# Substitutions in a nanobody designed against a putative sterol carrier protein

Target, a putative sterol carrier protein from Aestuariispira, or possibly one domain of it: MTIESVESRISDLMAKNAPLNATIKFEFKDGGILVVESTEEVSGIAHEDGPADCTVKVKSTDLVKMMDGKLDPMLAFTMGKLKVKGDMGVAMKLTKFFE

Starting nanobody: QVQLQESGGGLVQAGGSLRLSCAASGNNLNIFFMGWYRQAPGKEREFVAGILWNGTTYYADSVKGRFTISRDNAKNTVYLQMNSLKPEDTAVYYCAVILDDRSGDEWREVYWGQGTQVTVSS

Here is the predicted structure of the unmutated complex.
Amino acid sequence: MTIESVESRISDLMAKNAPLNATIKFEFKDGGILVVESTEEVSGIAHEDGPADCTVKVKSTDLVKMMDGKLDPMLAFTMGKLKVKGDMGVAMKLTKFFE
Amino acid sequence: QVQLQESGGGLVQAGGSLRLSCAASGNNLNIFFMGWYRQAPGKEREFVAGILWNGTTYYADSVKGRFTISRDNAKNTVYLQMNSLKPEDTAVYYCAVILDDRSGDEWREVYWGQGTQVTVSS
């Protein structure tokens, strides 16, 4: 998985869904960062580290499995494949993206 | 720290019912999620049911219509009512709790109970 292919998948999901009204940071265990801003006024993805309302640490391949519907986000979280800090309400909104 | 006390497991005939309980205790608990997972011998642990702080419930497809999750917020206790039990429901059932991190500086942790055995005989 390349970070660019993961970014493309996230961008597609942002286009299909209502805004999160938050900034979410993905820290990939296999390297790289995506900072996703999703509001009614602004949507975008940056590769530079920055502040976020919610940070998710995950392998890029596991995130793709979740986006493909092959890995349940709540199960991934309880198994330790997905780590979360910050606003849990934002994290729960993200699970709707994977439906 | 969170301490979890599970109860309600046992042996039951197929078609019977059991009610599991899990009480969470500790100082200044702010519980985001409480749920139940199960693990049969030789299988991976699987999700059964969960309930969020706002009352939203989730169920695995295999238990929908048979199991009901509920909580008592005053007691920080989650319940799993298991009806119409089948031999396939035989497993160790684990309580899981996720706390809401009030500071936002720490990775969220899942706290697990020690498990309670449920055995459904045919």

The target site combines a largely nonpolar helical surface (M74, L75, F77, T78, M88, M92) with neighbouring strands (T55 to K57, K83 to K85). In the starting binder, F32 and F33 of CDR1, framework residues Y37 and W112, and I98 and V110 of CDR3 meet the helices. CDR3 residue W107 lies on the strands, and R108 bridges both surfaces.

All structures and binding changes here are computed, and none has been confirmed by measurement. Numbering is sequential along each chain and follows no antibody scheme. Each variant is made from and compared with the baseline, the best design so far.

## 1. F33Y and E106Q

With F33Y and E106Q in place, predicted binding is about the same as for the baseline. Binder Y33 keeps the phenylalanine's contact with target M74 and also reaches T78, without evident benefit. CDR3 position 106 only grazes target V84 and K85, charged or not. Neither substitution is kept.

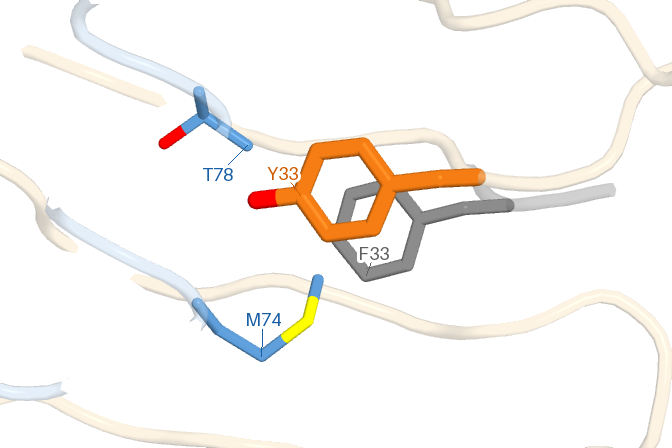
F33Y beside target M74 and T78, with the old side chain gray, the new one orange and target residues blue. Only one of the repeated predictions is pictured each time, with dashes for its possible hydrogen bonds; some don't hold up in repeat predictions, and the text doesn't count them.

## 2. Y58L and D100M

Should Y58L and D100M be made, recognition of the target is predicted to deteriorate. Binder Y58 (CDR2) and D100 (CDR3) lie only marginally against target M92 and M88, respectively. The variant cannot be placed reliably, and these faint contacts do not explain the loss.

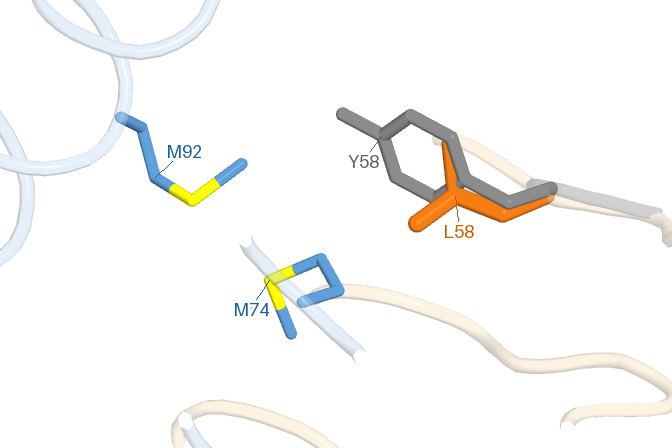
Y58L near target M74 and M92, with the variant laid onto the earlier design's pose.

## 3. V110T

Judged against the baseline, V110T confers improved predicted binding. Threonine is shaped much like valine and still packs against target T78, but also hydrogen-bonds to its backbone. That added bond plausibly explains the gain. Binder W107 also picks up target V56, while binder R108 loses its packing against target V84. This variant becomes the baseline.

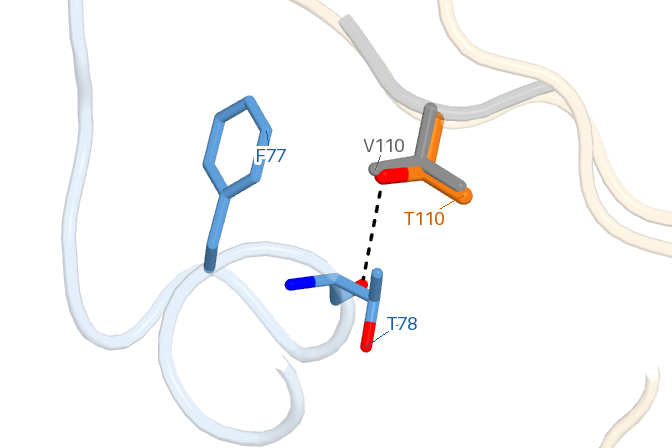
V110T beside target F77 and T78.

## 4. E106W and T110D

E106W and T110D probably leave the binder holding the target less tightly, according to the prediction. No dependable pose emerges. Aspartate puts a charge where binder T110 packed and bonded against target T78, which may be costly, although the bulky tryptophan at peripheral position 106 could also contribute.

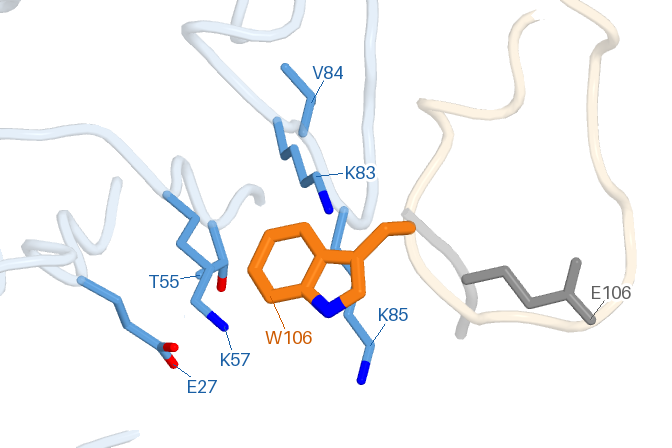
E106W with target E27, T55, K57, K83, V84 and K85.

## 5. F33G and L52Y

With F33G and L52Y in place, computed binding is weaker, and the binder's placement is uncertain. Glycine removes the ring that covers target M74 and T78 in the baseline. Tyrosine adds bulk where CDR2 residue L52 meets target M92. Either lost packing or crowding could be responsible.

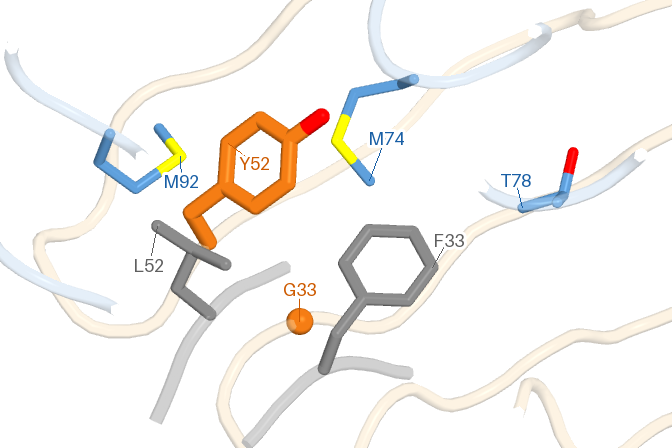
L52Y and F33G with target M74, T78 and M92.

## 6. E106R and T110E

Should E106R and T110E be made, recognition is expected to worsen. Binder R106 remains as peripheral as the glutamate it replaces. Binder E110 loses the threonine's hydrogen bond and packing at target T78, merely brushing F77 to G80 and K83. The contacts point toward position 110, though neither substitution is isolated.

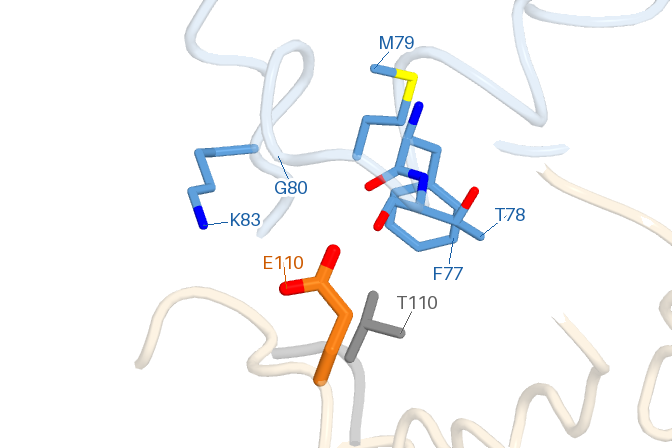
T110E with target F77, T78, M79, G80 and K83.

## 7. L52I

Judged against the baseline, L52I confers essentially no change in predicted binding. Both isomers pack against target M92, suggesting that this contact tolerates a shift in side-chain branching. The baseline retains L52.

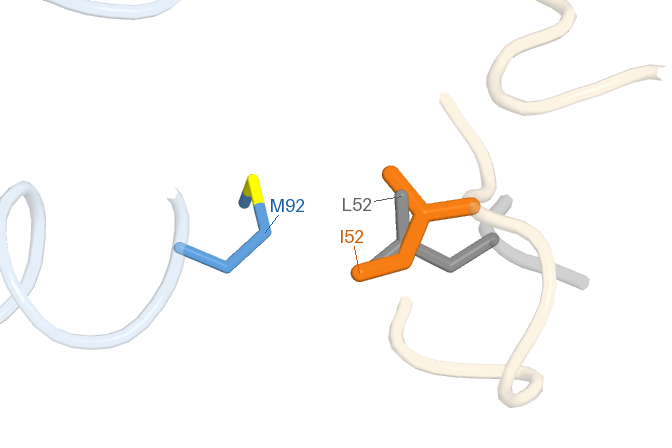
L52I beside target M92.

## 8. W107V and E109N

W107V and E109N are predicted to leave the binder attached far less tightly, with no credible pose. Binder W107 spreads across target T55 to K57 and K83 to K85, where an indole can rest on the aliphatic stems of lysines. Valine cannot cover that area. This is the likelier cause, since binder E109 hardly reaches target K83.

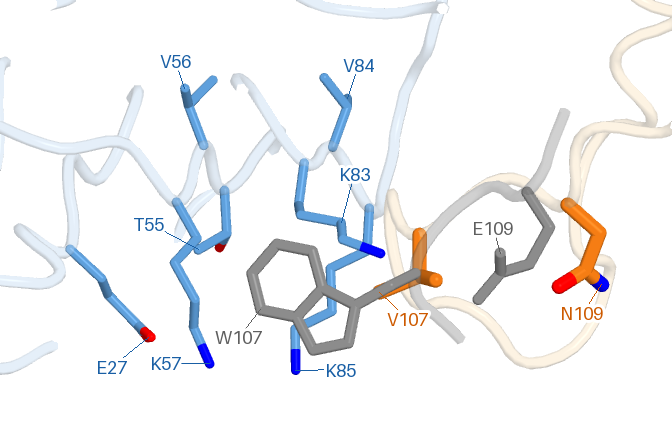
W107V and E109N, laid onto the earlier design's pose, with target E27, T55 to K57 and K83 to K85.

## 9. E109D and T110P

With E109D and T110P in place, modelled binding roughly matches the baseline. Binder D109 turns a glancing contact with target K83 into a salt bridge, whereas P110 loses steady contact with the target. Binder Y37 gains a hydrogen bond to the backbone of target T78, and packing on the helices rearranges. Gains and losses may cancel, and the pair is not kept.

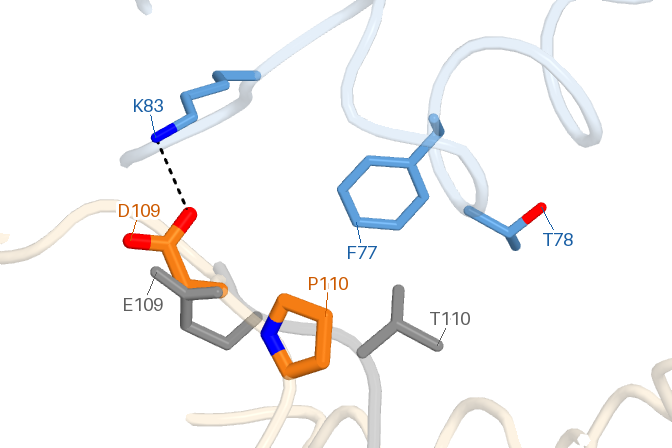
T110P and E109D with target F77, T78 and K83.

## 10. F32W and T110D

Should F32W and T110D be made, predicted recognition declines, and the pose is unresolved. Tryptophan may be too large where binder F32 fits against target M88 and M92. However, T110D also appears in variant 4, so the aspartate facing target T78 could account for both losses.

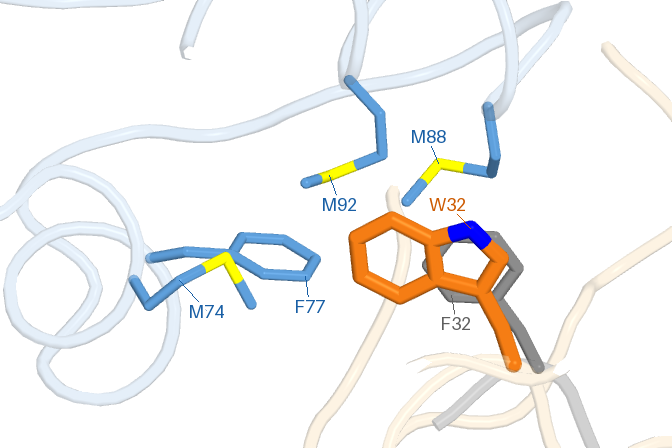
F32W with target M74, F77, M88 and M92.

## 11. G104S and D105E

Judged against the baseline, G104S and D105E confer no clear change in computed binding. These CDR3 positions skim target K85 and G86 before and after. Binder F47, L52 and Y58 gain packing on the helices while Y37 and T110 lose some. The baseline stands.

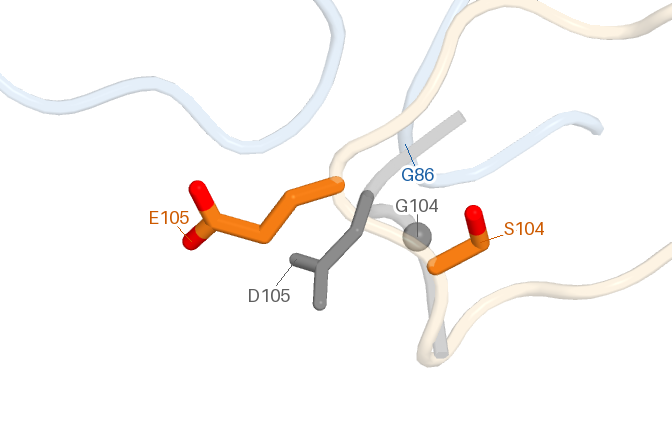
G104S and D105E with target G86.

## 12. E106D

E106D probably leaves the binder holding the target just as tightly in the model. The shorter acid stays at the fringe of target V84 and K85, so side-chain length appears to matter little here. It is not adopted.

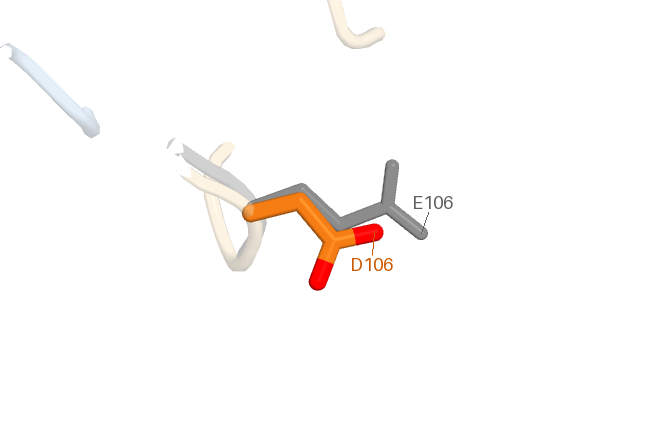
E106D, with no target residue close enough to be drawn.

## 13. E106L and W107L

With E106L and W107L in place, expected binding is weaker, and no trustworthy pose is found. Leucine is hydrophobic but lacks the broad, flat face that binder W107 presents to the target strands. Together with variant 8, this suggests a need for ring area, although both variants carry a second substitution.

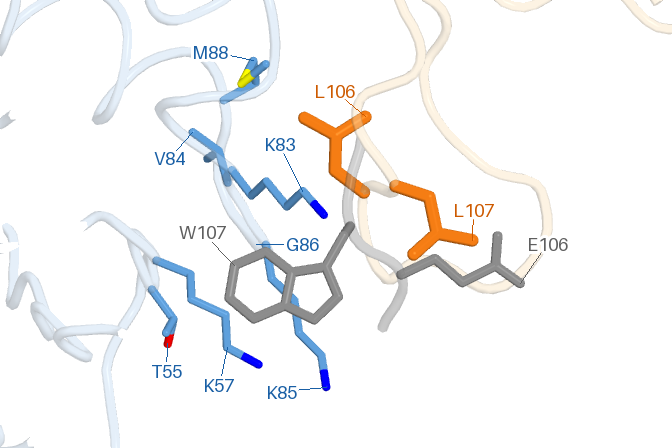
W107L and E106L with target T55, K57, K83 to G86 and M88.

## 14. I98R and G104S

Should I98R and G104S be made, recognition is predicted to deteriorate sharply, leaving the binding position undefined. Binder I98 packs against target F77 and T78, where a long, charged arginine would be hard to accommodate. G104S is tolerated in variant 11, making I98R the likelier cause.

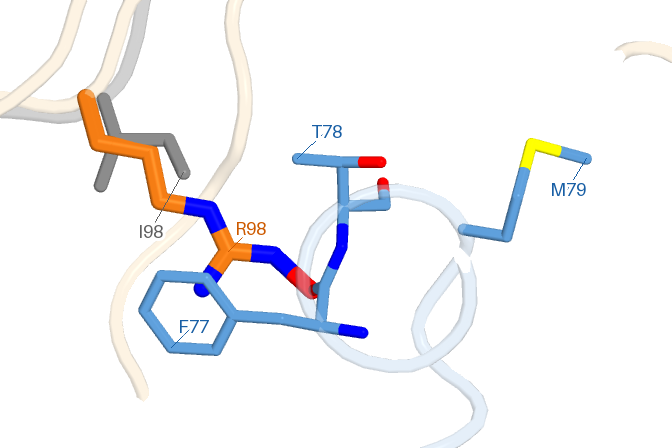
I98R with target F77, T78 and M79.

## 15. L52I and R108V

Judged against the baseline, L52I and R108V confer about equal predicted binding. Binder V108 keeps the packing on target F77 and the backbone-to-backbone hydrogen bond with V84. It gives up arginine's contacts with target M88 and G86 but packs on V84. Binder I52 loosens from target M92, and T110 loses its hydrogen bond, while new packing by binder F47, Y58 and D100 may compensate. Arginine thus appears dispensable, but the baseline is unchanged.

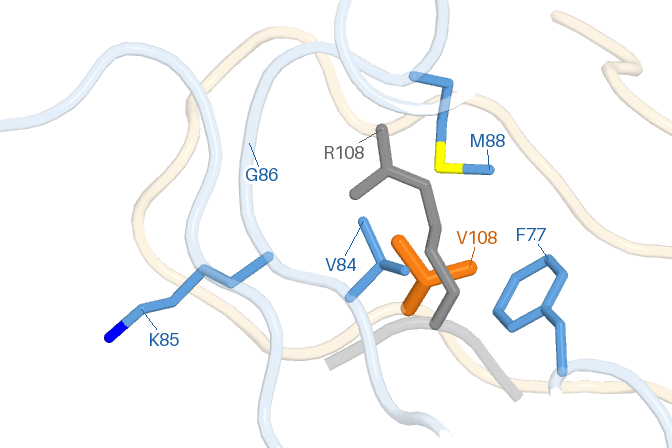
R108V with target F77, V84, K85, G86 and M88.

## 16. N30S and R108H

N30S and R108H are predicted to leave the binder holding the target far more tightly. Binder H108 preserves the main-chain pairing with target V84, hydrogen-bonds to the backbones of F77 and V84, and packs against F77, K83, V84 and M88. Its compact polar ring seems well suited to this junction of helix and strand. CDR1 position 30 has no persistent target contact before or after, so histidine is the likelier contributor, though it is not tested alone. Both substitutions enter the baseline.

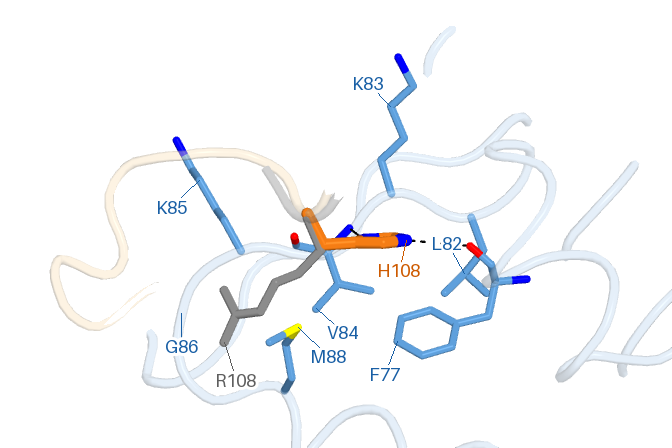
R108H with target F77, L82 to G86 and M88.

## 17. F32Y and H108S

With F32Y and H108S in place, computed binding is far weaker. Binder S108 still bonds to and packs on target V84 but loses the histidine's contacts with F77, K83 and M88. Binder Y32 retains target M88 and M92 but loses G89. Serine may be too small to bridge helix and strand, though the tyrosine could share responsibility.

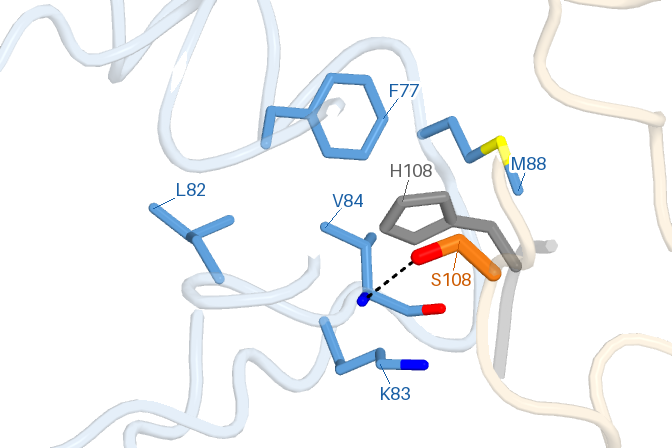
H108S with target F77, L82, K83, V84 and M88.

## 18. E106V and T110V

Should E106V and T110V be made, recognition is expected to fall steeply. Binder V106 remains peripheral, while V110 loses the hydrogen bond to target T78 and scarcely contacts it. Binder Y37, F47 and Y58 also lose helix contacts, although H108 gains target K85 and G86. The direction agrees with variant 3, but E106V may add to the loss.

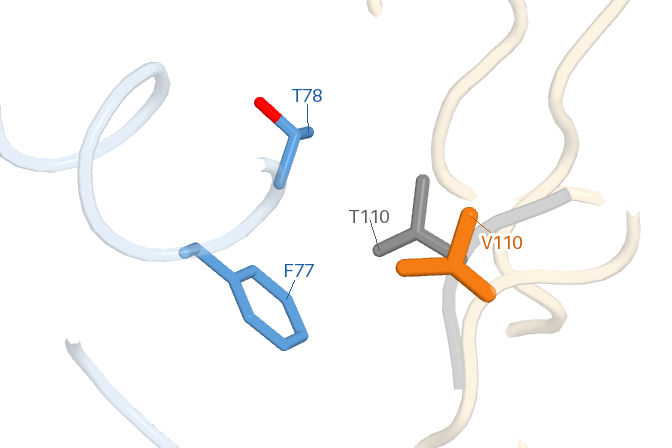
T110V beside target F77 and T78.

## 19. F33Y and L52I

Judged against the baseline, F33Y and L52I confer improved predicted binding. Binder Y33 extends from target M74 to T78 and M92, I52 maintains the contact with M92, and binder F47 gains target D72. Neither substitution brings a gain in earlier variants, so the benefit may depend on their pairing or on the updated baseline. Both are retained.

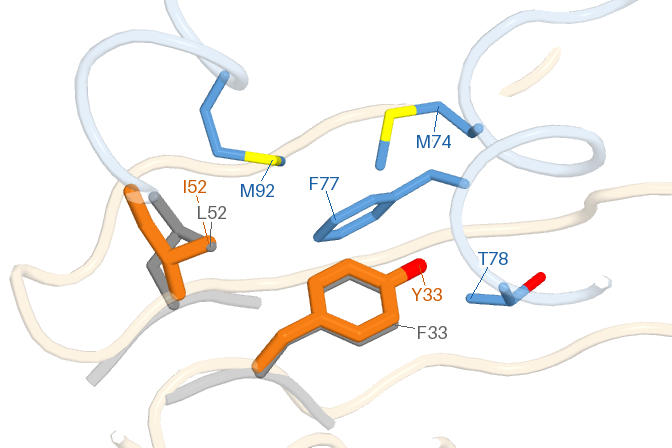
F33Y and L52I with target M74, F77, T78 and M92.

## Final design and requirements of the site

Variant 19 is the best design overall. It carries N30S, F33Y, L52I, R108H and V110T and is predicted to bind far better than the starting nanobody, with a confidently modelled interface.

Final sequence: QVQLQESGGGLVQAGGSLRLSCAASGNNLSIFYMGWYRQAPGKEREFVAGIIWNGTTYYADSVKGRFTISRDNAKNTVYLQMNSLKPEDTAVYYCAVILDDRSGDEWHETYWGQGTQVTVSS

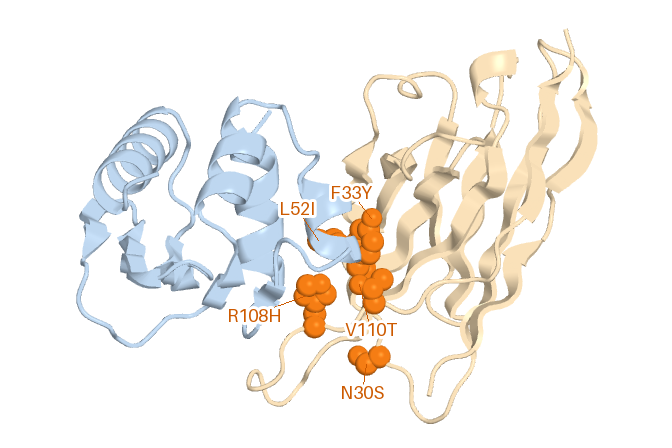
The final complex, with the target pale blue, the binder pale orange and side chains that differ from the start as orange spheres.

On the target helices, the predictions favor aromatic and aliphatic side chains. Binder F32, Y33, I52 and Y58 cover the methionine-rich patch of target M74, M88 and M92, and binder I98 meets target F77. Framework residues Y37, F47 and W112 complete this face.

Toward the strands, they favor a broad aromatic ring at binder position 107 and histidine at 108, which combines packing with hydrogen bonds to the target backbone. Threonine is preferred at binder position 110, where it both packs against and bonds to target T78. Binder positions 104 to 106 tolerate conservative changes.

The predictions argue against smaller side chains at binder positions 33 and 107, serine at 108, arginine at 98 and acids at 110. Each of these cautions rests on paired substitutions and remains an inference.